The site on this DUF192 domain-containing protein from Eubacterium poses a problem of nonpolar fit. It is built largely of aromatic rings and methionines, some on a helix and others in neighboring loops, and it offers few polar side chains to hold a partner in register. The binder set against it is a helical miniprotein of 87 residues. Every structure and outcome described here comes from prediction, and none has been measured.

Target sequence: MKEAAVYIEKRKITNIKIANNFWTRFMGLMGKSPKQIENMGGLLIKPCSQIHMFFMKTPIDVIYLNKNNEIIKIDSEVPTGICCKKVKGSKSVLELPSGYATKLGFNSKDRLEVV

Starting binder: MSILEKLEAEIEEKIKQIKEIAENKGSKNALEGYFFFRKILAKIKRVAKKNEKEAEKEARQAVQAQNVMLALLEKEQKEKEAAELLN

The predicted pose of the binder on its target:
Amino acid sequence: MKEAAVYIEKRKITNIKIANNFWTRFMGLMGKSPKQIENMGGLLIKPCSQIHMFFMKTPIDVIYLNKNNEIIKIDSEVPTGICCKKVKGSKSVLELPSGYATKLGFNSKDRLEVV
Amino acid sequence: MSILEKLEAEIEEKIKQIKEIAENKGSKNALEGYFFFRKILAKIKRVAKKNEKEAEKEARQAVQAQNVMLALLEKEQKEKEAAELLN
């Protein structure tokens, strides 16, 4: 998977991995422990407008981004084993360890830079 | 048939569908999905020997994950649609 970093207003927020092929987008964080997710920093899935939590080991925080990488929805502590609803306007999704959307200071309408 | 047996049969049917996509369309993604769900089904059968409720829970997730994969394989032909279902 590609490596990158997320910035807001030129401040580095976290390192991430990018899932941009069929298999990595399908698997996402399936089977990963909370520690493994923390070590990654996060996973950006692109393209994506809807996620599933099948075979997840842990809840996660989910940030939905539009075409301009602006945050249009933040879902905290998404439970395992469910399929989430499609989010209109979402073009990519950033998955984080549970609680990290707050810990890293992400807010609705923030514009992310992925480098 | 029991609920678990019906779920296992459904999983097997969808494994066959995924294999047919791999063979008929030459899809490497479908081929990888075929082997992935074969491993999942084998695990479900092993778990069923010790805990039928746990096996049923895993089987329900397997069917749902197969439906997700089949939808993604269908969209593979339509290229670059942004609204793909992922984990």

The binder meets the site with its second and third helices. From helix 2, N29, E32, F36 and F37 cover the target's helical patch of F22, W23, F26 and M27. From helix 3, Q61, Q64 and A65 face the target loop bearing F54 and F55, V68 sits between target F26 and H52, and M69, L72 and L73 lie against the helical patch. Each variant is made from the best design so far, the incumbent, and compared with it.

The double mutation F36->H/L86->R is computed to be unfavorable. Binder H36 still meets target W23 and M27, as the phenylalanine does, but the pose shifts: binder Q61 loses target F54, while binder I40 and V68 pick up target F55 and F54, respectively. Position 86 has no steady contact in either form, so the likelier cause is the smaller, more polar ring at 36, though the two mutations are not separated.

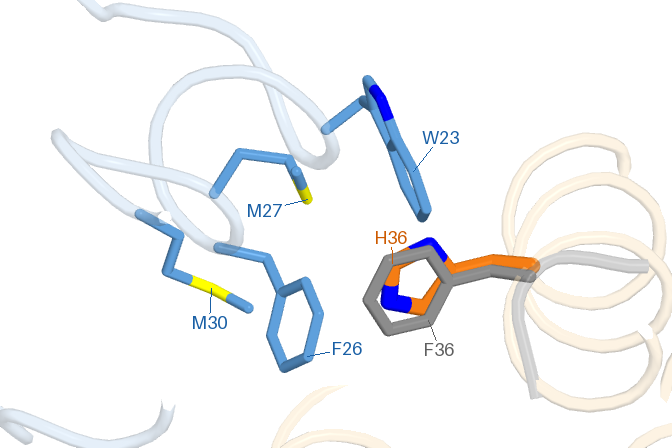
Binder F36->H beside target W23, F26, M27 and M30, with the old side chain in gray, the new one in orange and target residues in blue. Each close-up shows one of several predicted models, with close polar atoms joined by dashes; the text goes by what most predictions agree on, which may be fewer bonds.

With Q64->G, the modelled interface improves. The glutamine on helix 3 rests against target F54, which glycine hardly reaches. The binder resettles, bringing its A65 onto target F55 and its V68 onto target F54, and its E32 gains a hydrogen bond to target W23. Removing the side chain plausibly lets the helix sit more snugly against the loop. This variant becomes the incumbent.

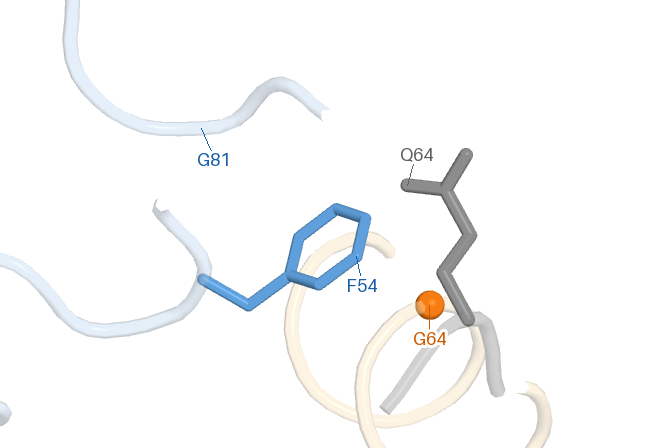
Binder Q64->G with target F54 and G81.

E32->L/L72->W is strongly disfavored by the calculation. The binder adopts a different pose, in which position 32 leaves target W23 for F54, G81, I82 and C83, and position 72 leaves target F22 and F26 for M27, M30, G31 and F55. A bulky indole may not fit where the leucine lies, or the added nonpolar surface may invite another arrangement. Neither mutation can be blamed alone.

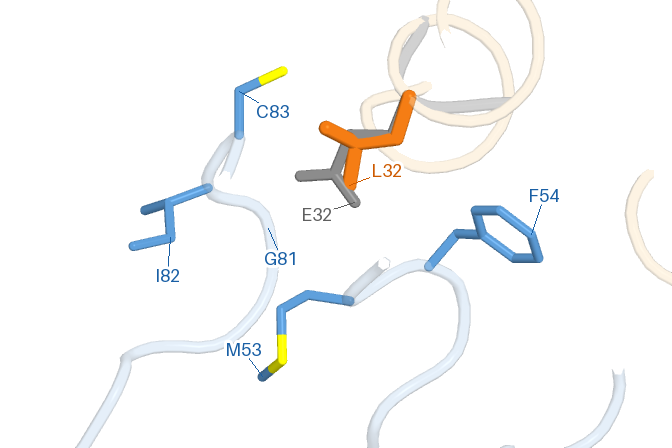
Binder E32->L with target M53, F54, G81, I82 and C83, the old binder superposed on the new pose.

For G33->W, the predicted effect is large and negative. Binder G33, on helix 2, only grazes target W23, and with tryptophan there the binder can no longer be placed with confidence. The glycine probably leaves clearance for the target's ring, which a second indole would take away.

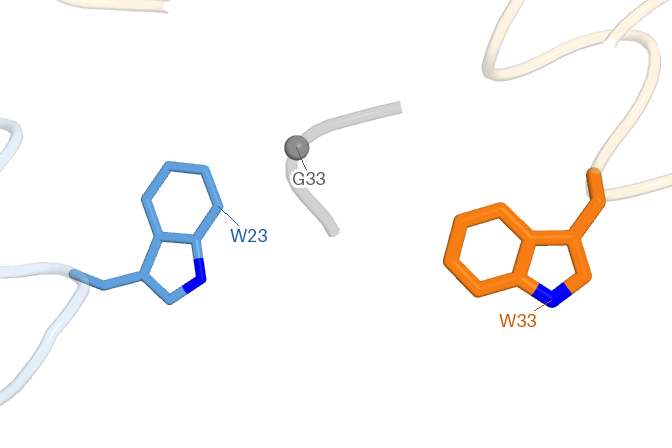
Binder G33->W near target W23, with the variant superposed on the earlier pose.

E32->V comes out about level by the score. Valine gives up the hydrogen bond to target W23 but stays in contact with that residue. This suggests that the bond is dispensable, or that nonpolar contact makes up for it. The incumbent keeps E32.

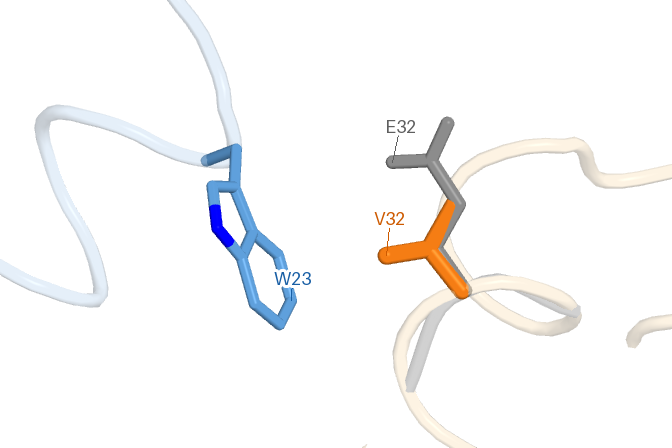
Binder E32->V beside target W23.

Under Q61->V/M69->L, the modelled interface deteriorates. Binder V61 still lies against target F54 and F55, but it cannot make the glutamine's hydrogen bond to the F55 backbone. Binder L69 touches target F22 and F26, where the incumbent's methionine touches W23 and F26. On helix 2, binder F36 and F37 gain target F55, and F36 loses target F26. Either the missing bond or the rearranged packing could account for the cost.

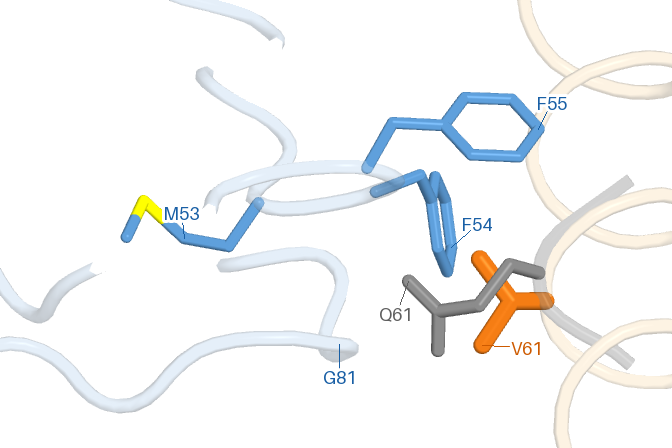
Binder Q61->V with target M53, F54, F55 and G81.

The pair E32->L/M69->Q is far inferior by the score. No reliable pose emerges, so there are no new contacts to read. Glutamine puts a polar amide where methionine lies against target W23 and F26, which is a plausible penalty. However, L32 also appears in the earlier variant that changes pose, and it may share the responsibility.

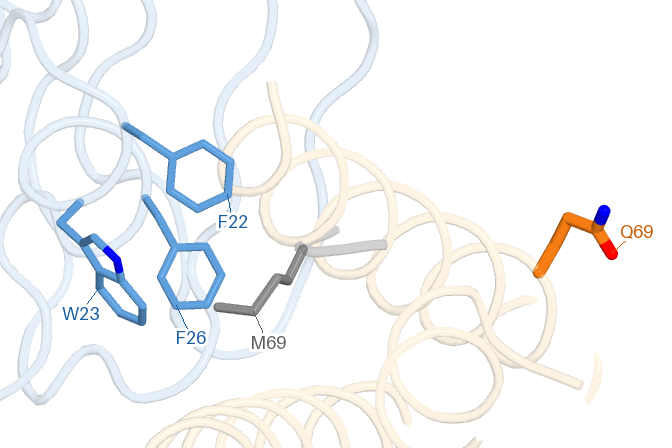
Binder M69->Q with target F22, W23 and F26, the variant overlaid on the earlier pose.

On its own, M69->D is computed to be highly unfavorable, and the binder's placement again becomes uncertain. Here the effect belongs to position 69. A short, charged side chain replaces a flexible nonpolar one among the target's aromatic rings, and burying a carboxylate there would be expected to cost hydration with little in return.

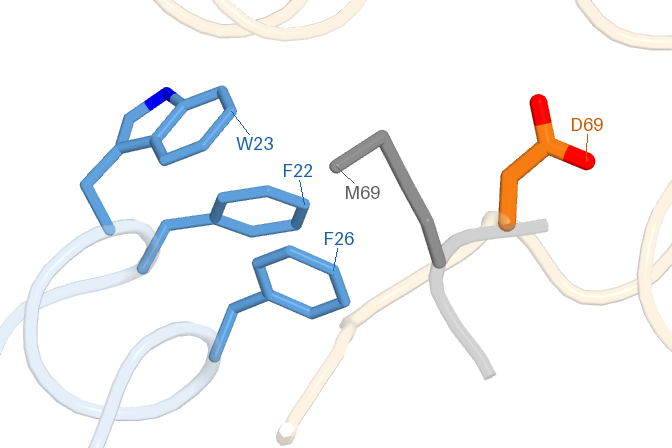
Binder M69->D with target F22, W23 and F26, the variant overlaid on the earlier pose.

F36->D/A62->L has a negative predicted effect. In the incumbent, binder F36 spans target W23, F26 and M27, whereas aspartate only brushes W23. Binder position 62 stays at the fringe of target F55 with either side chain. The lost aromatic coverage is the more likely explanation, in keeping with the variant that carries H36.

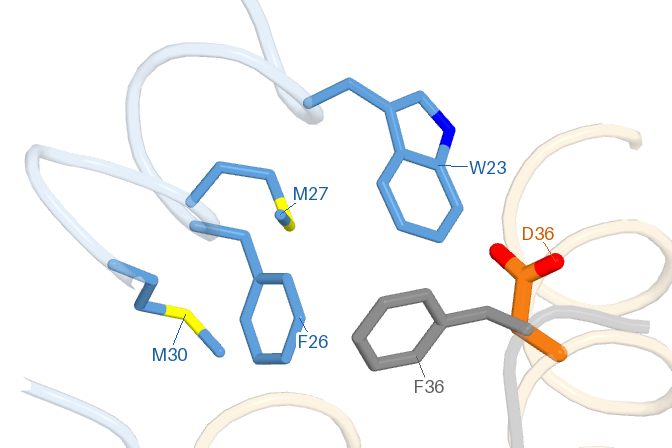
Binder F36->D with target W23, F26, M27 and M30.

With E32->N/A65->S, the modelled interface deteriorates sharply, leaving no dependable pose. Binder A65 normally nestles against target F54 and F55, where a hydroxyl may be poorly accommodated, and asparagine may serve target W23 less well than glutamate does. The tolerance of valine at 32 points tentatively toward the serine, but the pair does not settle the question.

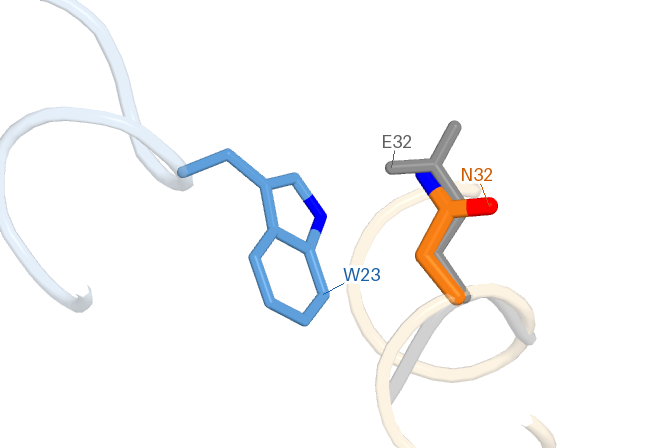
Binder E32->N near target W23, with the variant placed on the earlier pose.

E32->R/I40->K is favored by the calculation. Binder R32 lies against target W23 without the glutamate's hydrogen bond, and binder K40 keeps the isoleucine's contact with target F55. Elsewhere, binder F36 extends to target M30 and binder A65 reaches target F26. Both new side chains offer a long aliphatic stem and a positive tip, a combination that can suit aromatic faces, although the gain cannot be assigned to either one. R32 and K40 join G64 in the incumbent.

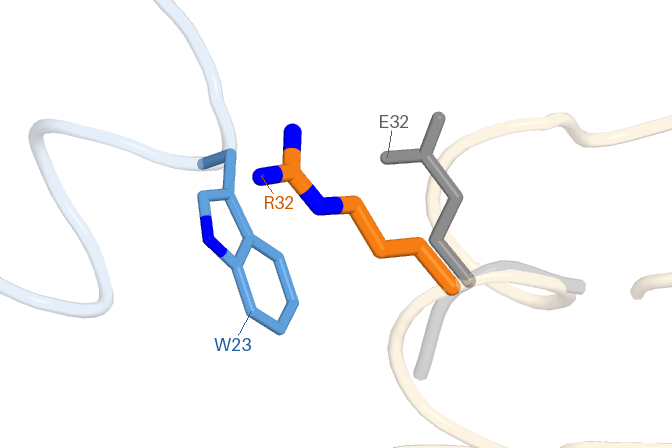
Binder E32->R beside target W23.

The variant N29->A/L73->I is inferior by the score. Both binder positions touch target F22 before and after, so the contacts do not explain the difference.

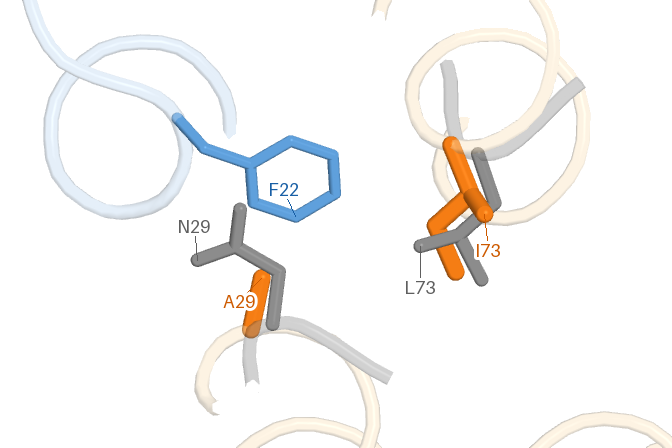
Binder N29->A/L73->I around target F22.

For G33->T/K40->Y, the predicted effect is strongly negative, and no pose can be trusted. Tyrosine puts a rigid ring where lysine meets target F55, and threonine adds a branched side chain next to target W23. Crowding at binder position 33 would agree with the tryptophan result there, but a contribution from Y40 cannot be excluded.

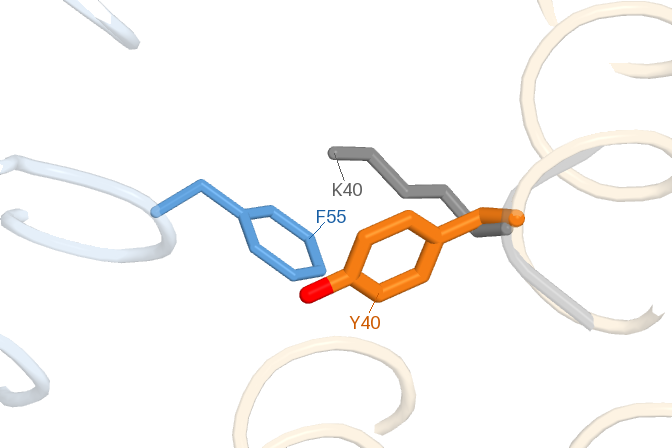
Binder K40->Y near target F55, with the variant superposed on the earlier pose.

F37->W/L72->A is computed to be roughly neutral. Binder position 37 trades target F26 for F55, the alanine at 72 keeps target F22 but loses F26, and binder F36 slips off target M30. The larger ring may compensate for the smaller aliphatic side chain, or both positions may simply be tolerant. Neither mutation is carried forward.

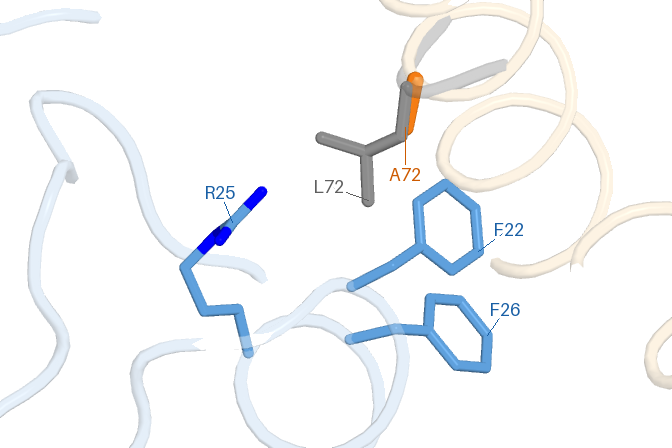
Binder L72->A with target F22, R25 and F26.

M69->F is heavily disfavored by the calculation. Phenylalanine touches target F22, W23 and F26, just as methionine does in the present incumbent, so the contacts alone give no reason. One inference is that this cluster of rings suits a slender, flexible chain and that nonpolar character is not enough.

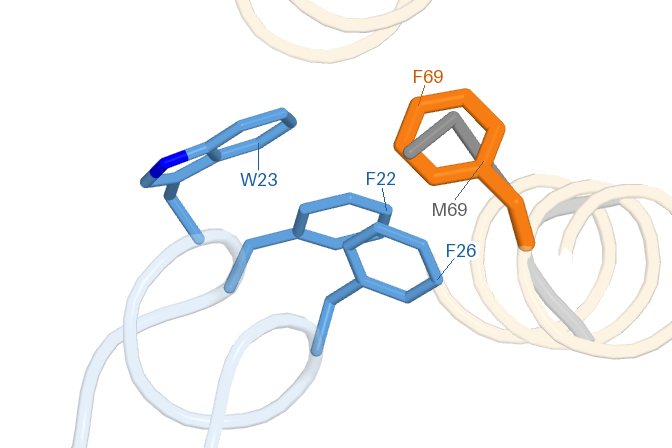
Binder M69->F among target F22, W23 and F26.

With A65->F, the modelled interface deteriorates. The ring keeps the alanine's contacts with target F26, F54 and F55 and adds M30 and H52, while binder K75 comes close to the like-charged target R25. Strain from the extra bulk, that repulsion, or both may outweigh the wider contact.

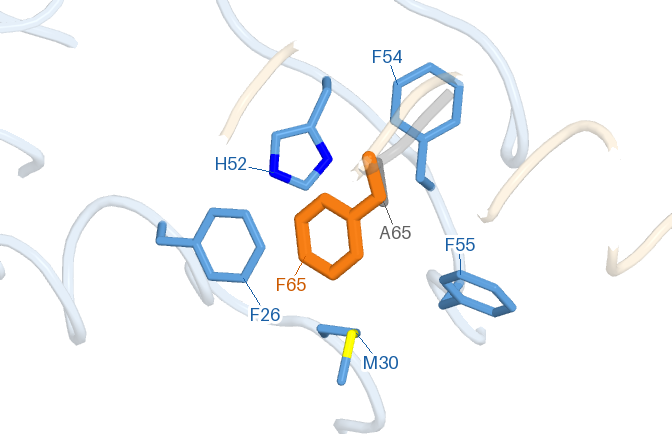
Binder A65->F with target F26, M30, H52, F54 and F55.

The best design of the series carries E32->R/I40->K/Q64->G. It is far superior to the start by the score, and its interface is predicted with confidence.

Final binder: MSILEKLEAEIEEKIKQIKEIAENKGSKNALRGYFFFRKKLAKIKRVAKKNEKEAEKEARQAVGAQNVMLALLEKEQKEKEAAELLN

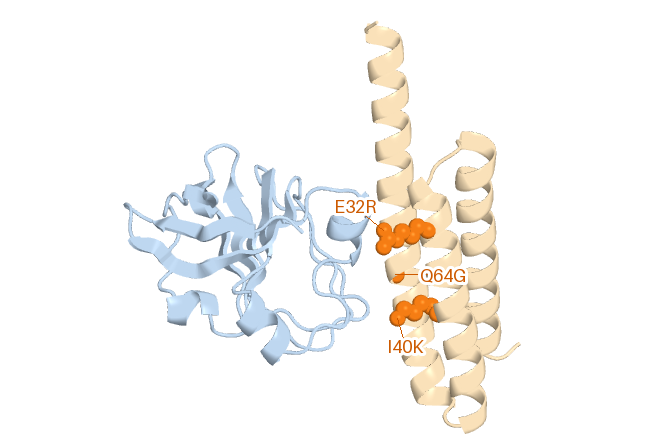
The whole final complex, with the target in pale blue, the binder in pale orange and the side chains that differ from the start as orange spheres.

The predictions favor a binder that covers this target's rings with nonpolar surface while leaving them room. At the center they prefer methionine at binder position 69, against target F22, W23 and F26, and phenylalanine at 36, across target W23, F26, M27 and M30. Toward the target loop, the preferred design has glutamine at 61, hydrogen-bonded to the backbone of target F55, along with compact A65 and V68. Glycine is favored at binder positions 33 and 64, apparently for clearance. Arginine at 32 and lysine at 40 are favored as a pair, lying against target W23 and F55. Binder N29, F37, L72 and L73 complete the cover of target F22 and F26, with some latitude at 37 and 72 when they change together.

The calculations argue against bulk at binder positions 33 and 65, and against a carboxylate or a rigid ring at 69. Less certainly, because the evidence comes from paired mutations, they also discourage polar residues at 36 and 65, loss of the amide at 61 and tryptophan at 72. Touching more of the target does not by itself improve predicted binding, and on this surface the fit of each side chain appears to matter more than its reach.